# Mutational analysis of a nanobody against a Chromatiales UPF0102 protein

The starting design is a 113-residue nanobody (VHH) whose three CDRs lie against a strand of the Chromatiales UPF0102 protein E4H42_03400 and its neighbouring helices and loops. All structures and binding outcomes described here are computed, not measured.

Target sequence: MEYRRTGLVGQRAEQFAFGYLQKHGLRPIARNFHRRGGEIDLIMLDGECLTFIEVRYRASTAFGSASQTVDFHKQRKIIRTAALFVAQSRRYATHTMRFDIVAIEGSEELNVEWIKDAFRPNNSTL

Starting nanobody, numbered sequentially rather than by an antibody scheme: QVQLVESGGGLVQPGRSLRLSCAASGYDVSNLLMAWYRQAPGKQRELVASILGDDYTNYADSVKGRFTISRDNGKNTVYLQMNSLKPEDTAVYYCNVPYLDYWGQGTQVTVSS

In CDR1, Asn31 and Leu33 pair backbone to backbone with target Arg31 and Ile29. In CDR2, Leu52 and Tyr56 cover a patch around target Phe18, while Asp55 forms a salt bridge with target Arg31. In CDR3, Tyr99 rests on target Phe85, Ser89 and Tyr92, and Asp101 on target Arg91. Each candidate mutates the incumbent, the best nanobody so far, and is compared with it.

## 1. Pro98 to Asp

Pro98, in CDR3, only grazes target Arg91 and Tyr92. It would seem that mutation to Asp leaves predicted affinity higher, and this candidate becomes the incumbent. Asp98 forms a salt bridge and a backbone hydrogen bond with target Arg91, and also hydrogen-bonds to target Tyr92. A carboxylate probably suits this loop because it complements both a positive charge and a hydroxyl group.

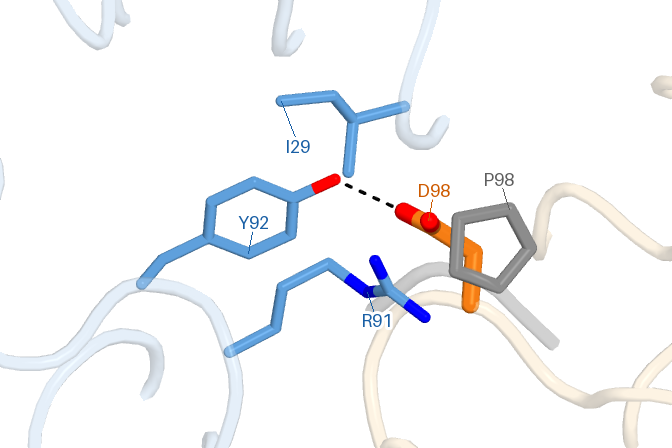
Pro98 to Asp, with the old side chain gray, the new one orange, and target Ile29, Arg91 and Tyr92 blue. Dashes in these pictures mark polar contacts in a single prediction; the description keeps to bonds found in a majority of the models.

## 2. Leu52 to Arg and Leu100 to Val

Leu52 covers target Phe18 and Pro28 through Arg31, while Leu100, in CDR3, brushes target Gln88 and Arg90. In the presence of Arg52 and Val100, predicted binding appears greatly diminished. No reliable pose emerges. Placing a positive charge on a largely nonpolar patch beside target Arg31 is a plausible cause, though neither mutation is tested alone.

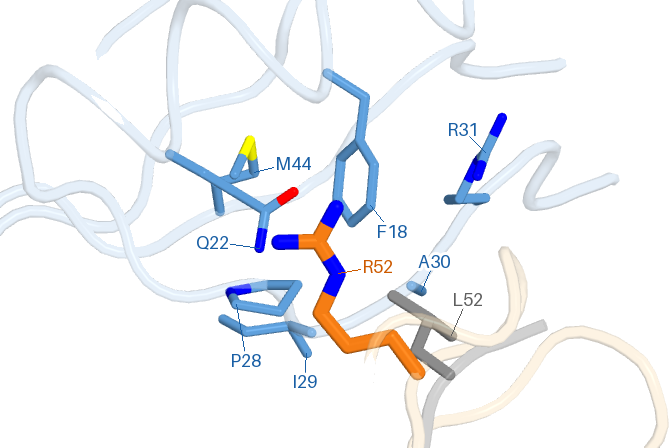
Leu52 to Arg, overlaid on the earlier pose near target Phe18, Pro28 and Arg31.

## 3. Leu52 to Phe and Asn58 to Asp

Leu52 occupies that same patch, whereas Asn58, also in CDR2, has no lasting target contact. The variant with Phe52 and Asp58 is predicted to be affinity-enhancing, and both mutations are carried forward. Phe52 meets the same residues as leucine, and Asp58 remains unengaged. Binder Asn31 gains a hydrogen bond to target Arg31 as Asp55 loses its salt bridge. The ring may fill the patch better, but its contribution is not isolated.

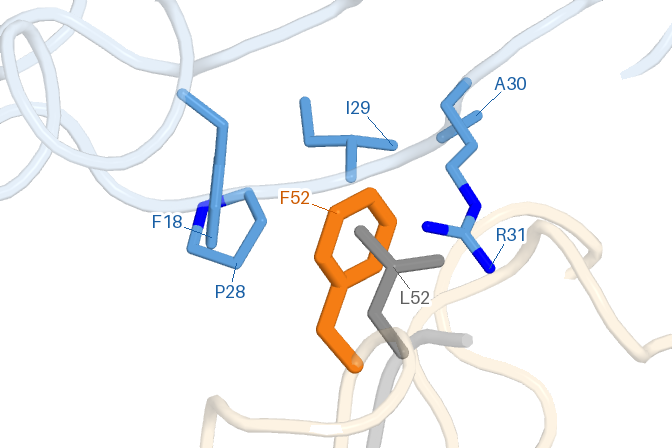
Leu52 to Phe beside target Phe18 and Pro28 through Arg31.

## 4. Leu32 to Pro and Phe52 to Leu

Leu32, in CDR1, rests on target Ala30, and Phe52 spans target Phe18 and the strand. Carrying Pro32 and Leu52, the binder forms a modelled interaction far weaker than the incumbent's. The pose shifts, Pro32 only skims the strand, and Leu52 retains just target Phe18 and Pro28. Since earlier designs tolerate Leu52, proline may be distorting the CDR1 backbone that pairs with the target.

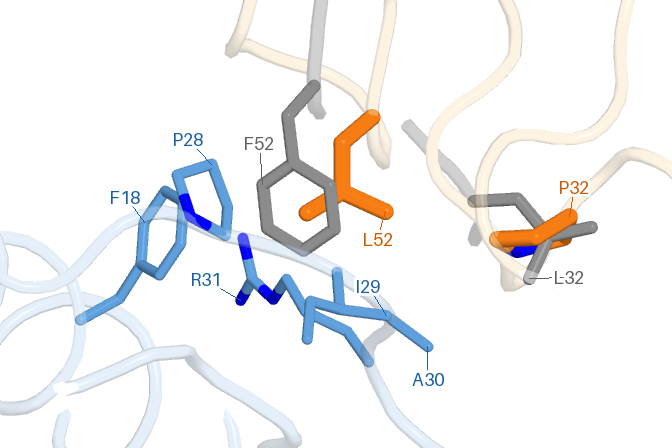
Phe52 to Leu and Leu32 to Pro beside target Phe18 and Pro28 through Arg31.

## 5. Tyr27 to Val and Ser30 to Gln

In the incumbent's CDR1, Tyr27 lightly contacts target Phe33 and Arg35, and Ser30 grazes target Arg31. It would seem that Val27 and Gln30 together leave predicted affinity higher, and both are kept. Val27 makes no persistent contact, while the Gln30 backbone hydrogen-bonds to target Arg31. That arginine also gains a salt bridge with binder Asp54. These gains may outweigh its new proximity to the like charge of framework Arg71, though neither mutation can be credited separately.

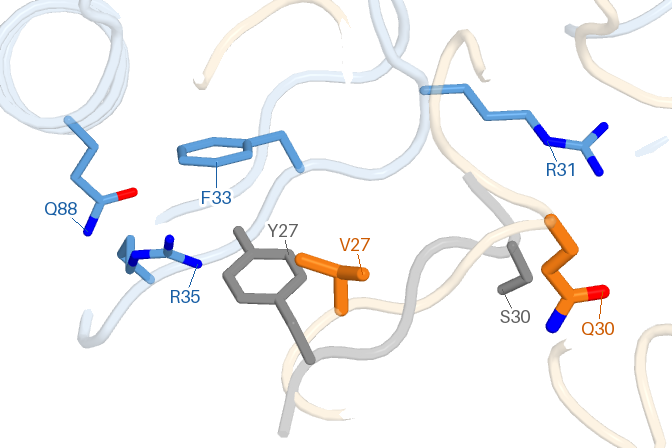
Ser30 to Gln and Tyr27 to Val near target Arg31, Phe33, Arg35 and Gln88.

## 6. Tyr56 to Gln

Tyr56, in CDR2, lies against target Phe18, Gln22 and Pro28, where helix meets strand. With Gln in its place, predicted binding appears sharply diminished. The binder cannot be placed with confidence, perhaps because a flexible amide lacks the ring's broad packing surface.

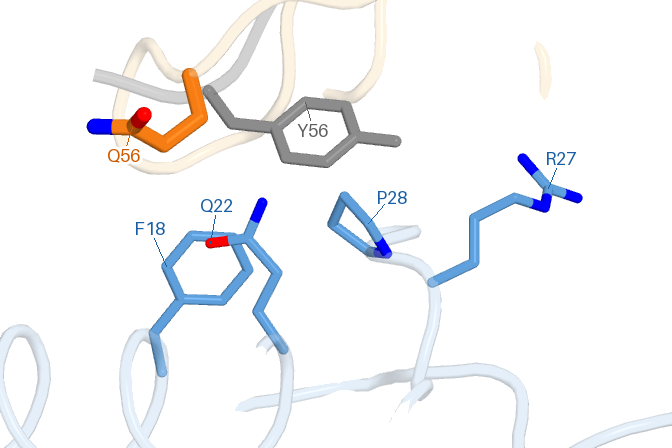
Tyr56 to Gln, overlaid on the earlier pose near target Phe18, Gln22 and Pro28.

## 7. Asn96 to Gln

Asn96, in CDR3, makes marginal contact with target Arg91. The Gln96 variant is predicted to be roughly affinity-preserving, and the incumbent stays. Glutamine is equally peripheral, which probably explains the tolerance, although binder Asp101 loses its packing against that arginine.

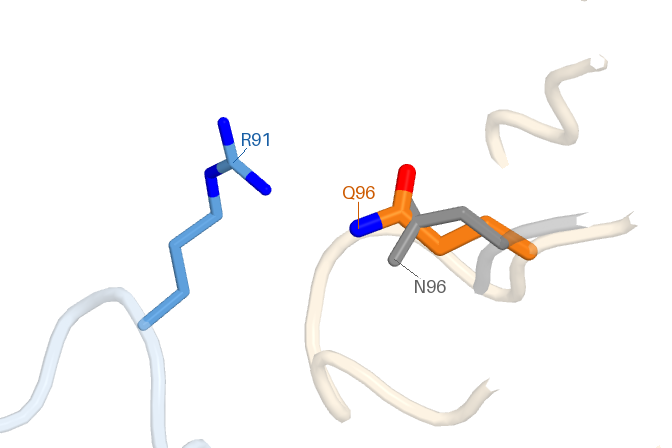
Asn96 to Gln beside target Arg91.

## 8. Phe52 to Glu and Asp98 to Tyr

Phe52 covers the target's Phe18 patch, and Asp98 engages target Arg91 and Tyr92. Carrying Glu52 and Tyr98, the binder is expected to interact far more weakly than the incumbent. It adopts a different pose, in which Glu52 takes over the bonds to target Arg91 and Tyr92 while Tyr98 brushes target Asn32 and His34. Exchanging the aromatic and acidic positions plausibly mismatches both original sites.

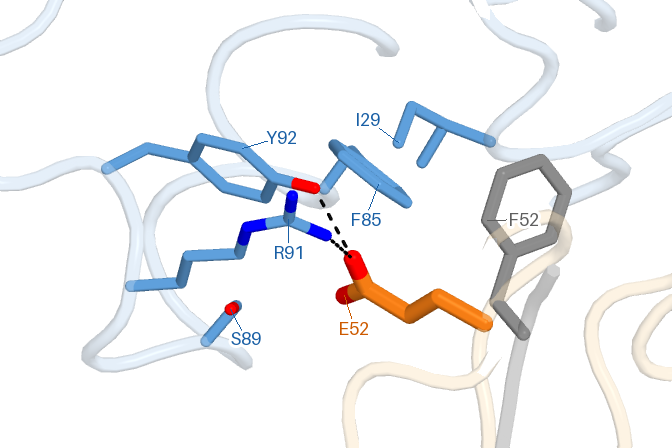
Phe52 to Glu, with the old binder overlaid on the new pose near target Ile29, Arg91 and Tyr92.

## 9. Phe52 to Pro

Phe52 reaches from target Phe18 to Arg31. It would seem that proline here leaves predicted affinity much lower. No dependable pose is found. Proline probably covers too little of the patch and may also bend CDR2.

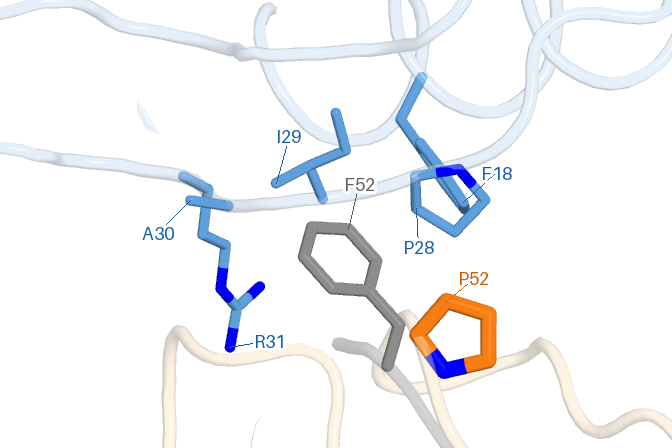
Phe52 to Pro, overlaid on the earlier pose near target Phe18 and Pro28 through Arg31.

## 10. Leu32 to Ile and Tyr99 to Leu

Leu32 contacts target Ala30, while Tyr99 nestles among target Phe33, Phe85, Ser89 and Tyr92 and pairs with the backbone of target Arg90. In the presence of Ile32 and Leu99, computed binding appears greatly diminished. Ile32 only skims the strand. Leu99 touches target Ile29, Phe33 and Phe85 but loses Arg90 and Tyr92, and binder Asp98 also loosens. The smaller side chain may anchor CDR3 poorly, although Ile32 could share responsibility.

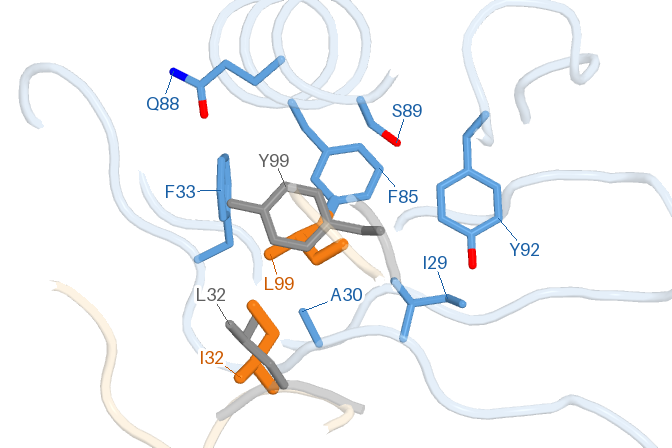
Tyr99 to Leu and Leu32 to Ile near target Ala30, Phe33, Phe85 and Tyr92.

## 11. Asp98 to Tyr

Asp98 bonds with target Arg91 and Tyr92. The variant with Tyr98 alone is predicted to be strongly affinity-lowering. Tyrosine reaches target Ile29 and still hydrogen-bonds to Arg91, but the salt bridge and the bond to target Tyr92 vanish. Binder Tyr99 also loses its backbone pairing with target Arg90. Added bulk apparently cannot replace a compact negative charge.

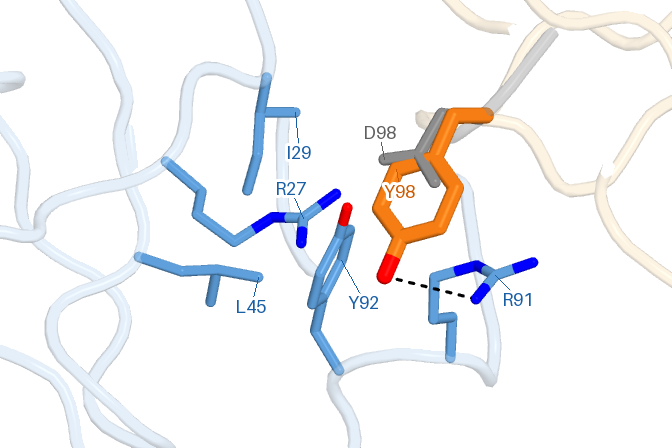
Asp98 to Tyr beside target Ile29, Arg91 and Tyr92.

## 12. Tyr56 to Arg

Tyr56 rests on target Phe18, Gln22 and Pro28. Carrying Arg56, the binder forms a predicted interaction much weaker than the incumbent's. Its placement is uncertain. Loss of the ring is a likely cause, possibly compounded by repulsion from nearby target Arg27.

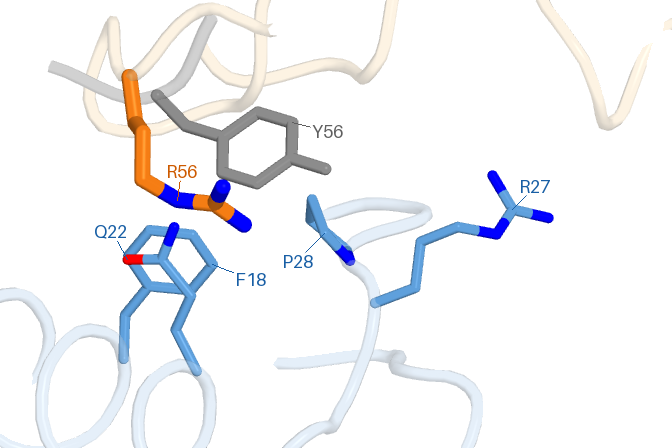
Tyr56 to Arg, overlaid on the earlier pose near target Phe18, Arg27 and Pro28.

## 13. Asp98 to Tyr and Asp101 to Asn

Both CDR3 aspartates form salt bridges with target Arg91. It would seem that Tyr98 and Asn101 leave computed affinity far lower. No convincing pose results, presumably because the arginine loses both countercharges. Tyr98 is damaging alone, so the cost of Asn101 remains unknown.

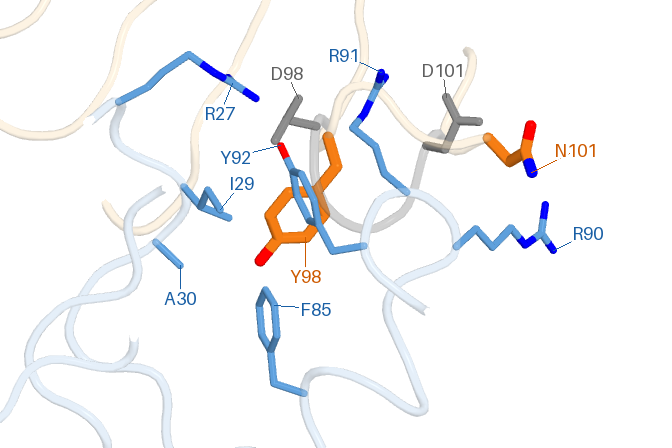
Asp98 to Tyr and Asp101 to Asn, overlaid on the earlier pose near target Arg90, Arg91 and Tyr92.

## 14. Tyr56 to Met

Tyr56 bridges target Phe18, Gln22 and Pro28. In the presence of Met56, predicted binding appears diminished. Methionine keeps the latter two contacts but loses target Phe18. Its nonpolar chain seems a partial substitute for the ring, consistent with a smaller penalty than for Gln or Arg.

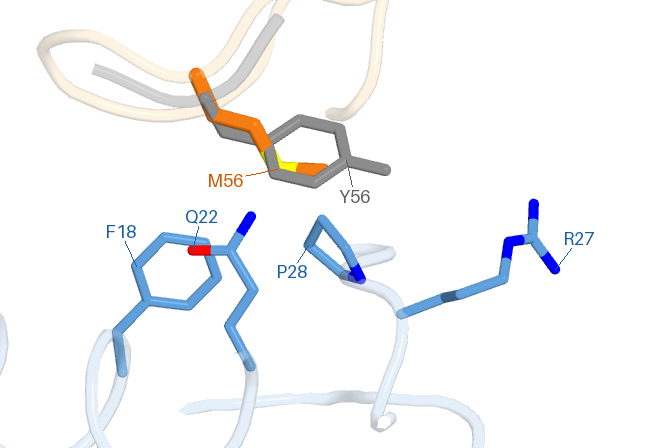
Tyr56 to Met beside target Phe18, Gln22 and Pro28.

## 15. Asn31 to Asp and Phe52 to Asn

Binder Asn31 hydrogen-bonds to target Arg31, and Phe52 covers the adjoining patch. The variant with Asp31 and Asn52 is predicted to be severely affinity-lowering. Its pose is unresolved, so contacts offer no explanation. A small polar residue at binder position 52 probably sacrifices packing, though Asp31 may contribute.

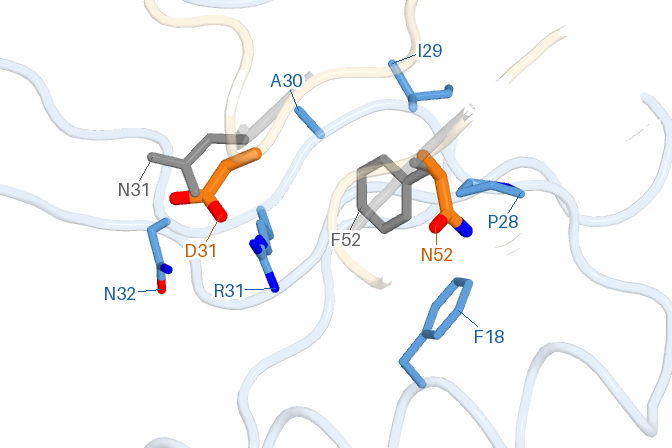
Phe52 to Asn and Asn31 to Asp, overlaid on the earlier pose near target Phe18, Arg31 and Asn32.

## 16. Asp98 to Gly and Leu100 to Arg

Asp98 holds target Arg91 and Tyr92, and Leu100 leans on target Gln88. Carrying Gly98 and Arg100, the binder is expected to bind far more weakly than the incumbent. No trustworthy arrangement is obtained. Together the mutations make CDR3 more positive, which probably suits target Arg90 and Arg91 poorly.

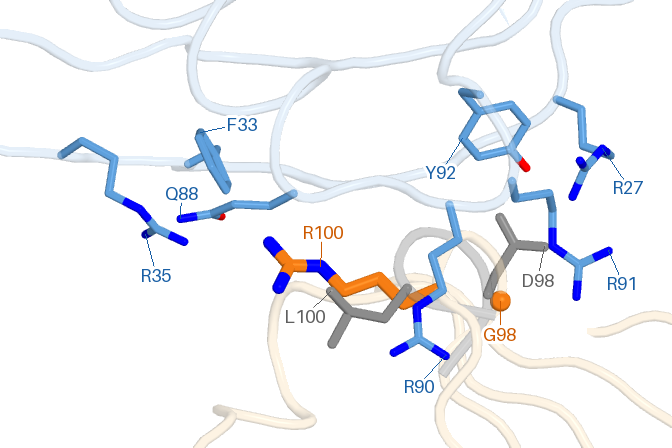
Asp98 to Gly and Leu100 to Arg, overlaid on the earlier pose near target Gln88, Arg90, Arg91 and Tyr92.

## 17. Tyr56 to Trp

Tyr56 sits against target Phe18, Gln22 and Pro28. It would seem that Trp leaves predicted affinity about where it was, and the incumbent is retained. Trp56 preserves these contacts and adds target Arg27, while binder Leu32 loses its packing on target Ala30. Either aromatic side chain appears to supply the necessary surface.

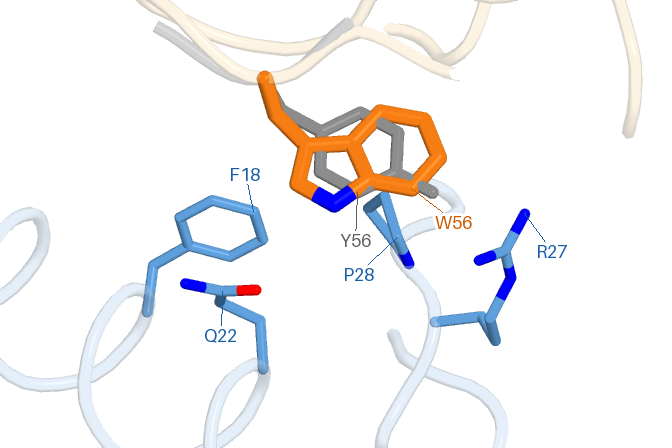
Tyr56 to Trp beside target Phe18, Gln22, Arg27 and Pro28.

## The resulting design and the target's preferences

The best design is candidate 5, which combines Tyr27 to Val, Ser30 to Gln, Leu52 to Phe, Asn58 to Asp and Pro98 to Asp. Its interface is modelled with confidence, and its predicted binding is far better than that of the starting design.

Final sequence: QVQLVESGGGLVQPGRSLRLSCAASGVDVQNLLMAWYRQAPGKQRELVASIFGDDYTDYADSVKGRFTISRDNGKNTVYLQMNSLKPEDTAVYYCNVDYLDYWGQGTQVTVSS

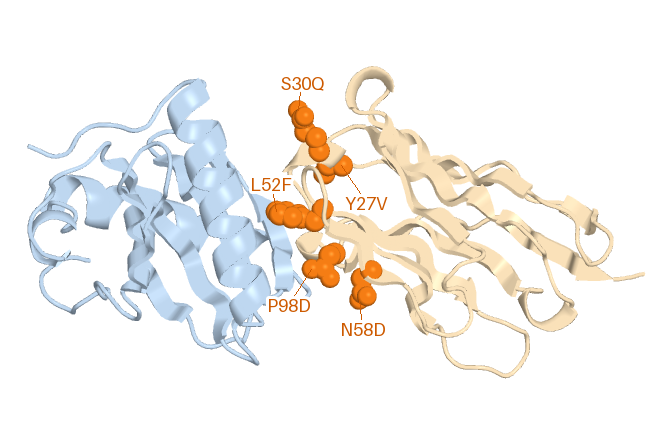
The final complex, with the target pale blue, the binder pale orange and side chains that differ from the start as orange spheres.

The predictions favor a binder that combines aromatic packing with acidic partners for the target's arginines. Around target Phe18, they prefer Phe at binder position 52 and Tyr or Trp at 56. Against the target's Arg91 loop, they favor Asp98, the only gain traced to a single mutation, alongside Tyr99 and Asp101, whose individual roles are less certain. Along the target strand, binder residues 31 to 33 provide backbone pairing, while Gln30 and Asp54 engage target Arg31.

The same predictions argue against polar, charged or proline residues at binder position 52, nonaromatic residues at 56, and loss of the acid at 98. On the weaker evidence of paired mutations, they also discourage replacing Leu32, shrinking Tyr99 or adding positive charge to CDR3.